The target is prefoldin subunit 6 from Bdelloidea.

Target sequence: MAPDLNKKLEDEVEKYRLTQNEMKKFVTQQQQLFITKTENDFVKQEFENLDSDSVIYKLVGPVLVKQELGEGKETVEKRLVYCEGELKRLAALMKDTEKKLEIHREVIAKIQQQIAANK

Starting binder sequence: GPRPIDSPEEQQRIAREMRRIIAEGNVVDDLLNDDPDADDDDADAATVIGGKAIFVIDGEVYLLDLDTGFVIQVPLAEARRLYRELRAAVRAQ

Here is the predicted structure of the unmutated complex.
Amino acid sequence: MAPDLNKKLEDEVEKYRLTQNEMKKFVTQQQQLFITKTENDFVKQEFENLDSDSVIYKLVGPVLVKQELGEGKETVEKRLVYCEGELKRLAALMKDTEKKLEIHREVIAKIQQQIAANK
Amino acid sequence: GPRPIDSPEEQQRIAREMRRIIAEGNVVDDLLNDDPDADDDDADAATVIGGKAIFVIDGEVYLLDLDTGFVIQVPLAEARRLYRELRAAVRAQ
């Protein structure tokens, strides 16, 4: 009885630890996506605020060349759509992972109570 | 608005300065900080955050997209706003 419960506790604690590590990876991914989104939101705003005497360029090898504003806008918009989709997907994964962590905590607490009751 | 780069010679000079600053690793976070006590005597410097590099060259601020090579001139106040937002995002970790 008691040795069997101790093994169950160890197994569940390990599952909890692995799920915590998964959450840490998601948090890191979320931070990187948020930084990328912030950078590209800024560029989108700058493109939208350009007046007729503002200039956009492209660094090509050893030179800056004048660049079509529309191409820059399309690149930034594609990146923002990608970042927003990935942030939404990641938020759902993190929500599910939080639920798994809560379940593991509840199971661990039950096993600990059972161990205490058997003494 | 920001002062445009009008001549091919100046366009080439700015490109050379950007490549030199990146190659030398001159990163100056204090130039984008609006602390009035900050020393910003190094006028040609860069800060790299994520996929962008922010340059201060001859008192003008440029934003380079490291993936595509797009370059725009930005007002100093807007560059400082971006820097503050990115720094806050990193610290929220």

All structures and binding effects here were computed rather than measured, and may be mistaken.

The first candidate combined the binder mutations R19->L, K52->V and I72->G. Scoring suggested far poorer binding than the starting design, which remained the incumbent. R19, in helix 1, had hydrogen-bonded to the backbone of target G61. K52, in strand 2, had formed a salt bridge with target E39, and I72, in strand 4, had rested against target E46, F47 and I56. No reliable complex emerged, and no single mutation could be blamed.

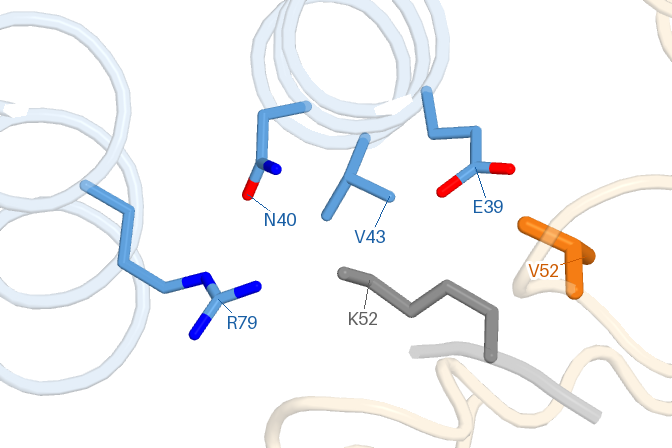
K52->V near target E39, N40, V43 and R79, with the old side chain gray, the new one orange and target residues blue. Dashes in these pictures mark polar contacts in a single prediction; the text counts only contacts that most of the models share.

With I14->A, I49->E and A79->G introduced, predicted affinity fell sharply. I14, in helix 1, had packed against target L64, while I49 in strand 1 and A79 in helix 3 had only grazed the target. No pose could be trusted, perhaps because the mutations weakened the binder's own fold.

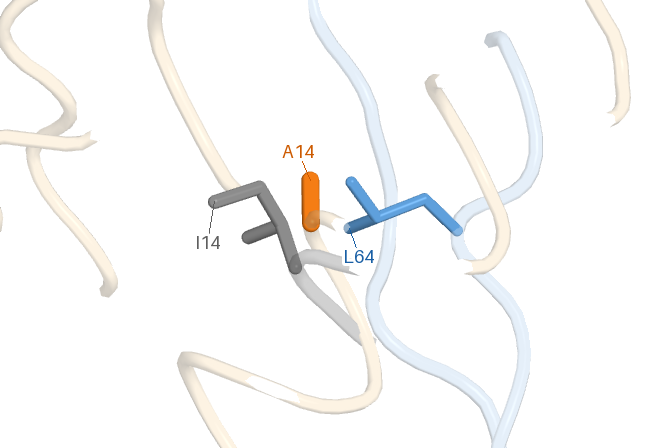
I14->A near target L64.

In terms of predicted binding, K52->I was an improvement, and it became the incumbent. Isoleucine still packed against target E39, although it gave up lysine's salt bridge and a hydrogen bond to target N40. It also removed a positive charge near target R79, and relief of that repulsion may have outweighed the losses.

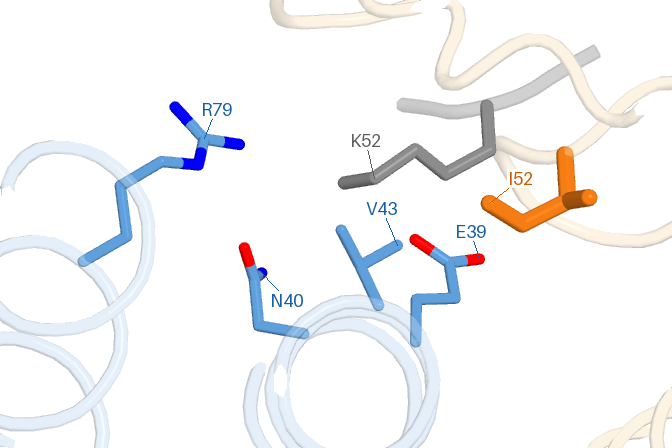
K52->I near target E39, N40, V43 and R79.

Scoring F70->D suggested poorer binding. In strand 4, the ring had lain among target F47, K58, Q67, G72, T75 and V76. Aspartate formed a salt bridge with target K58 and a hydrogen bond to Q67, but these apparently could not fully repay the lost packing.

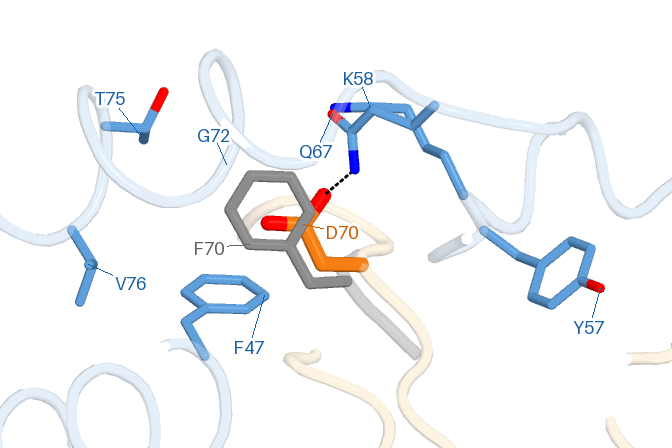
F70->D near target F47, K58, Q67 and V76.

With E85->N introduced, modelled affinity held about steady, and the incumbent stayed. Neither side chain at this helix 3 position kept a lasting contact with the target, which probably explained the indifference.

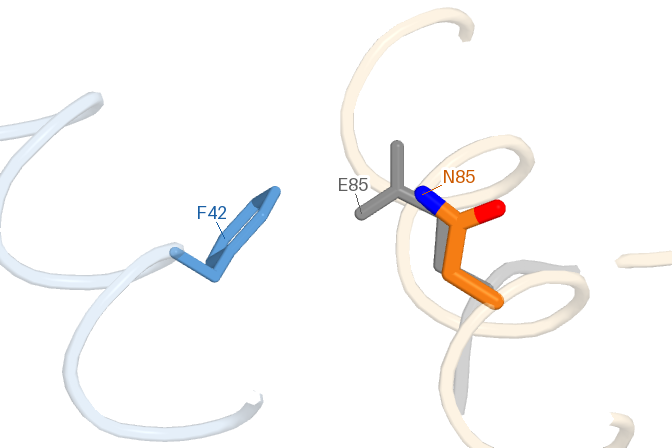
E85->N near target F42.

For predicted binding, L63->K was a large step backward. The strand 3 leucine had packed against target F42, and with lysine no dependable complex formed. A charge was probably costly in this hydrophobic setting.

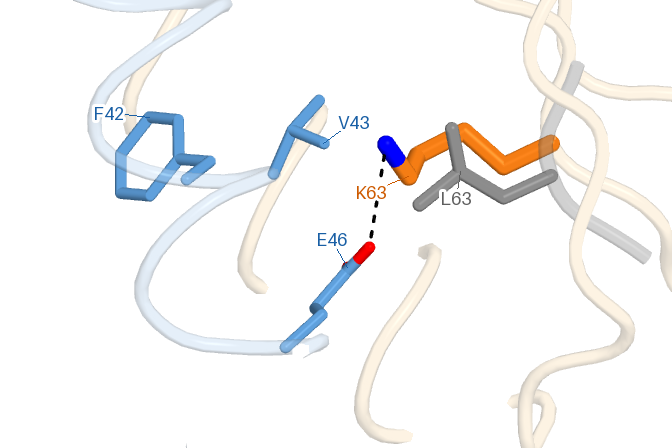
L63->K near target F42, V43 and E46.

Scoring E78->D suggested essentially unchanged binding, so it was not adopted. The shorter helix 3 side chain touched target F42 and E46, but kept a negative charge beside E46, leaving the local chemistry much the same.

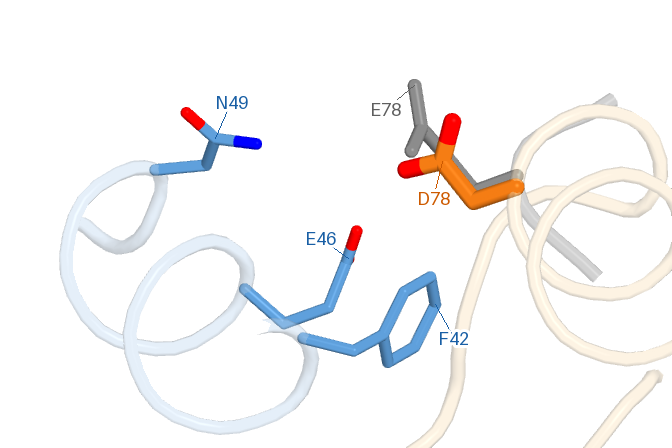
E78->D near target F42, E46 and N49.

With F70->A introduced, computed affinity fell steeply, and no credible pose remained. A methyl group could presumably neither fill the ring's place between the target's helices and strand nor offer aspartate's polar compensation.

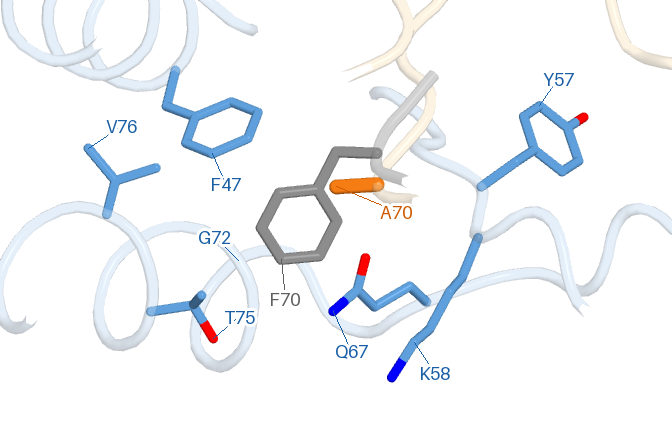
F70->A near target F47, K58, T75 and V76.

In predicted binding, R16->E, R19->K and F70->V together were neither a gain nor a loss, and the incumbent stood. Position 16, in helix 1, brushed target P62 before and after. Lysine lost the hydrogen bond to target G61, and valine only skimmed the ring's former neighbors. New packing elsewhere, including binder A15 against target L64, may have compensated. In this combination, at least, the ring was dispensable.

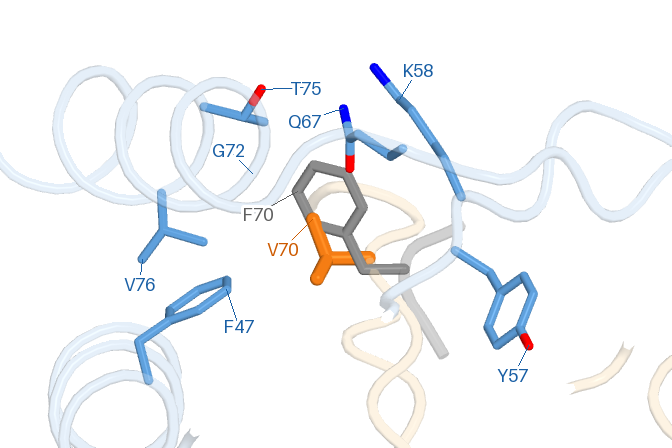
F70->V near target F47, K58, T75 and V76.

Scoring E78->L suggested much poorer binding. Leucine removed the like-charge pairing with target E46 and packed against it, while binder F70 and V74 lost contacts with target V76 and E46, respectively. These shifts hardly explained so large a drop, although the tolerance of aspartate hinted that the position needed a polar or acidic group.

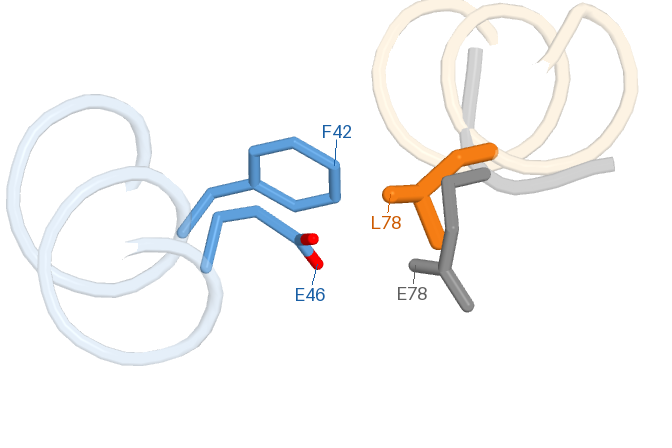
E78->L near target F42 and E46.

With L82->Y introduced, predicted affinity fell. Both residues packed against target F42 from helix 3, so the contacts gave no clear reason. The bulkier, polar-tipped ring may have fitted less comfortably.

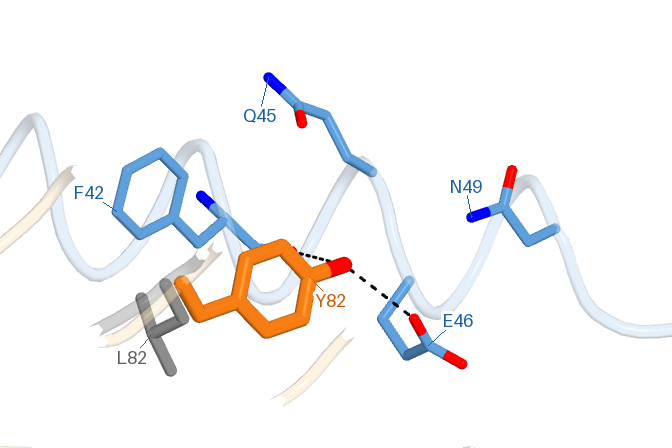
L82->Y near target F42, Q45, E46 and N49.

In terms of modelled binding, G51->P was a step backward. The loop glycine had made a backbone hydrogen bond to target E39, whereas proline merely rested against it. Proline lacks an amide hydrogen and restricts the backbone, and either property could have hurt.

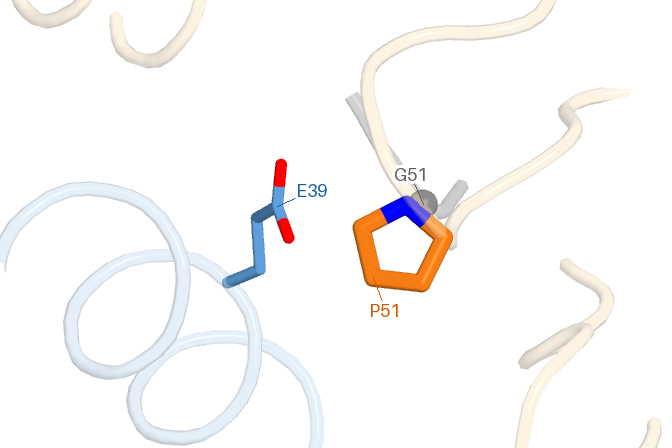
G51->P near target E39.

Scoring R19->L, L64->Q and F70->L suggested far poorer binding. The mutations removed the arginine that bonded to target G61, the strand 3 leucine that packed against target L59, and the strand 4 ring. The complex could no longer be placed with confidence, and the individual effects were inseparable.

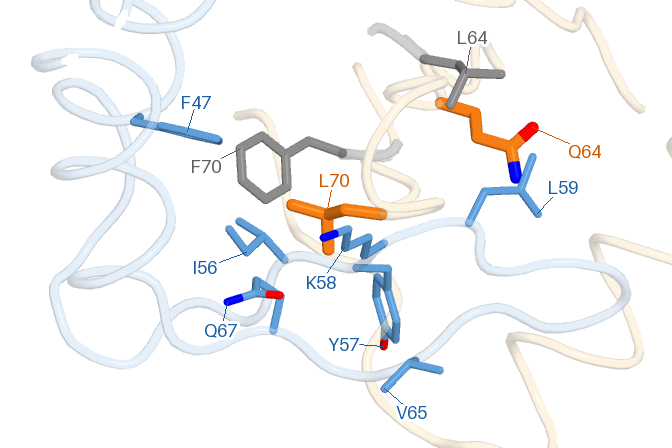
F70->L and L64->Q, overlaid on the incumbent's pose, near target F47, Y57, K58 and L59.

With L63->I, D65->R and G69->M introduced, computed affinity fell. In strand 3, isoleucine lost leucine's contact with target F42, while arginine hydrogen-bonded to target N40 and packed against V43, both of which aspartate had only grazed. Methionine kept the strand 4 backbone bond to target L59 and added packing there. Binder F70, however, lost target F47 and V76, so the new contacts may have displaced more valuable ones.

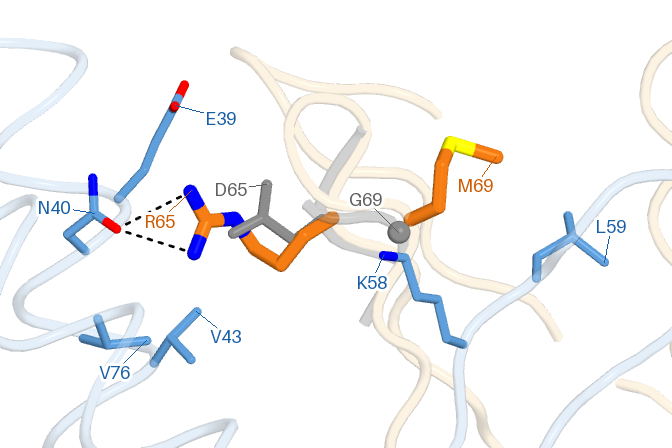
G69->M and D65->R near target N40, V43 and L59.

For predicted binding, F70->D, V71->L and L82->F were a major step backward, leaving no reliable pose. V71 had paired its strand 4 backbone with target Y57 and packed against target Y57 and L64. F70->D had already been unfavorable alone, and extra bulk at position 71 or 82 probably compounded it.

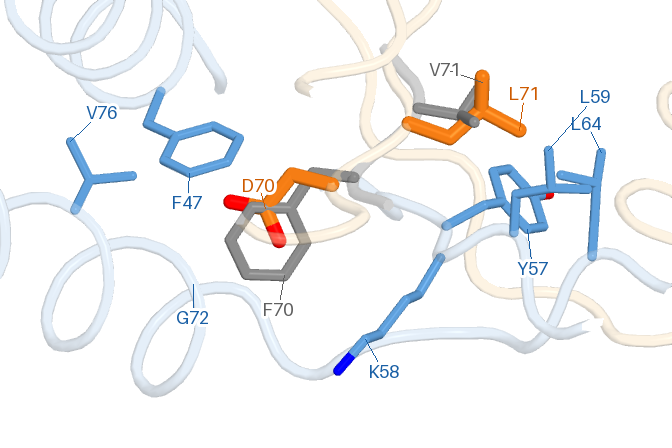
F70->D and V71->L, overlaid on the incumbent's pose, near target F47, Y57, K58 and L64.

Scoring G50->L suggested better binding, and it joined K52->I in the incumbent. The loop glycine had scarcely reached target E39, whereas leucine lightly touched I35, T38, E39 and F42 along that target helix. Binder I52 gained packing against target V43, although G51 lost its hydrogen bond and L63 shifted from target F42 to E46. Broader coverage of the helix was a plausible benefit.

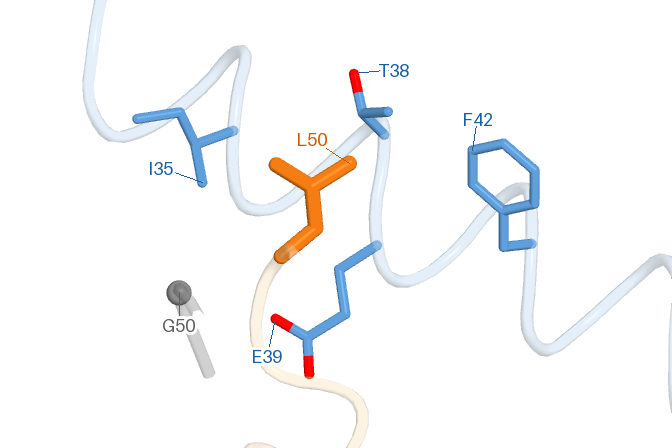
G50->L near target I35, T38, E39 and F42.

With P4->A, D67->L and E78->D introduced, predicted affinity dropped greatly. Loop position 4 made no steady contact either way, and E78->D, which here lost a hydrogen bond to target N49, had earlier been neutral. Suspicion therefore fell on loop residue D67, whose salt bridge with target R79 and hydrogen bonds to target E39 and N40 gave way to simple packing against R79. That mutation was not tested alone.

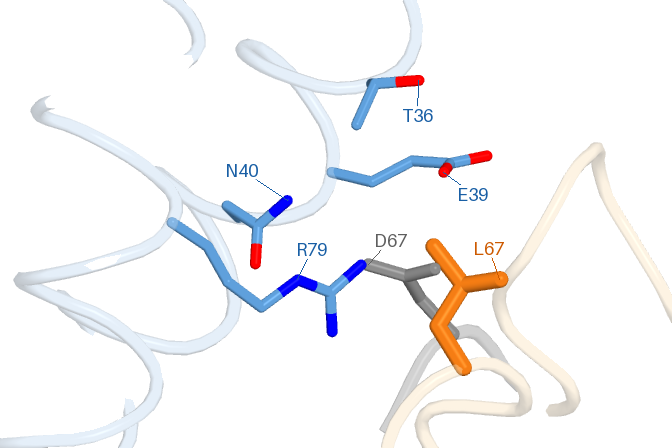
D67->L near target T36, E39, N40 and R79.

In terms of predicted binding, I14->F, I21->R and V74->R were an improvement, and all were kept. In helix 1, F14 touched target L64 more lightly than isoleucine had, and position 21 still lacked a steady contact. In strand 4, R74 reached target L50, where valine had held no lasting contact. Binder D6 also gained a salt bridge with target K66, and binder Q11 a backbone bond with target L64. The credit could not be divided among the mutations.

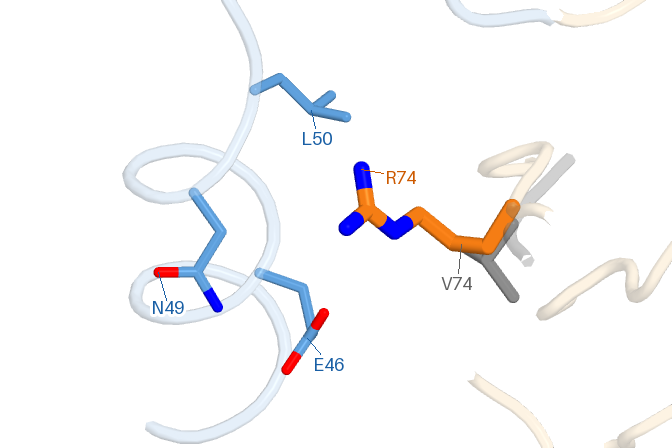
V74->R near target E46, N49 and L50.

This candidate was the best overall, carrying I14->F, I21->R, G50->L, K52->I and V74->R. Its interface was modelled with confidence, and its predicted binding was far better than at the start.

Final binder sequence: GPRPIDSPEEQQRFAREMRRRIAEGNVVDDLLNDDPDADDDDADAATVILGIAIFVIDGEVYLLDLDTGFVIQRPLAEARRLYRELRAAVRAQ

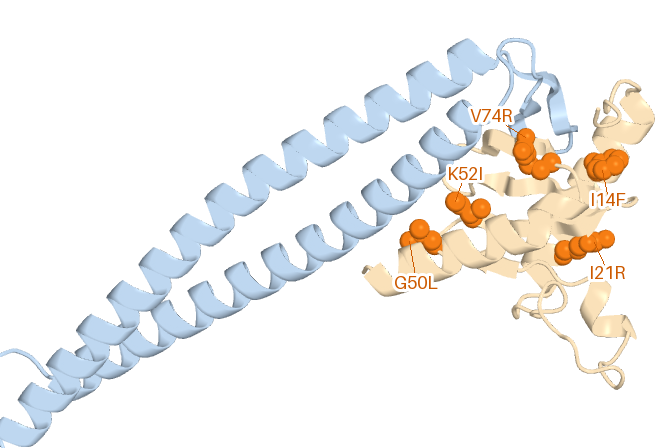
The final complex, with the target pale blue, the binder pale orange and side chains that differ from the start as orange spheres.

The predictions favored a binder that paired strand 4 with the target's strand, through the backbones of binder G69 and V71 and target L59 and Y57. Hydrophobic side chains surrounded this pairing: binder L64 against target L59, V71 against target Y57 and L64, and I72 against target E46, F47 and L50. Phenylalanine was the best-supported choice at binder position 70, although valine was tolerated in one combination.

Along the target helix bearing E39 and F42, the predictions favored leucine at binder positions 50, 63 and 82, isoleucine at 52 and glycine at 51. They supported an acid at 78 and, less directly, an aspartate at 67 facing target R79. The choices to avoid were lysine at 52 or 63, alanine or aspartate at 70, proline at 51, leucine at 78 and tyrosine at 82.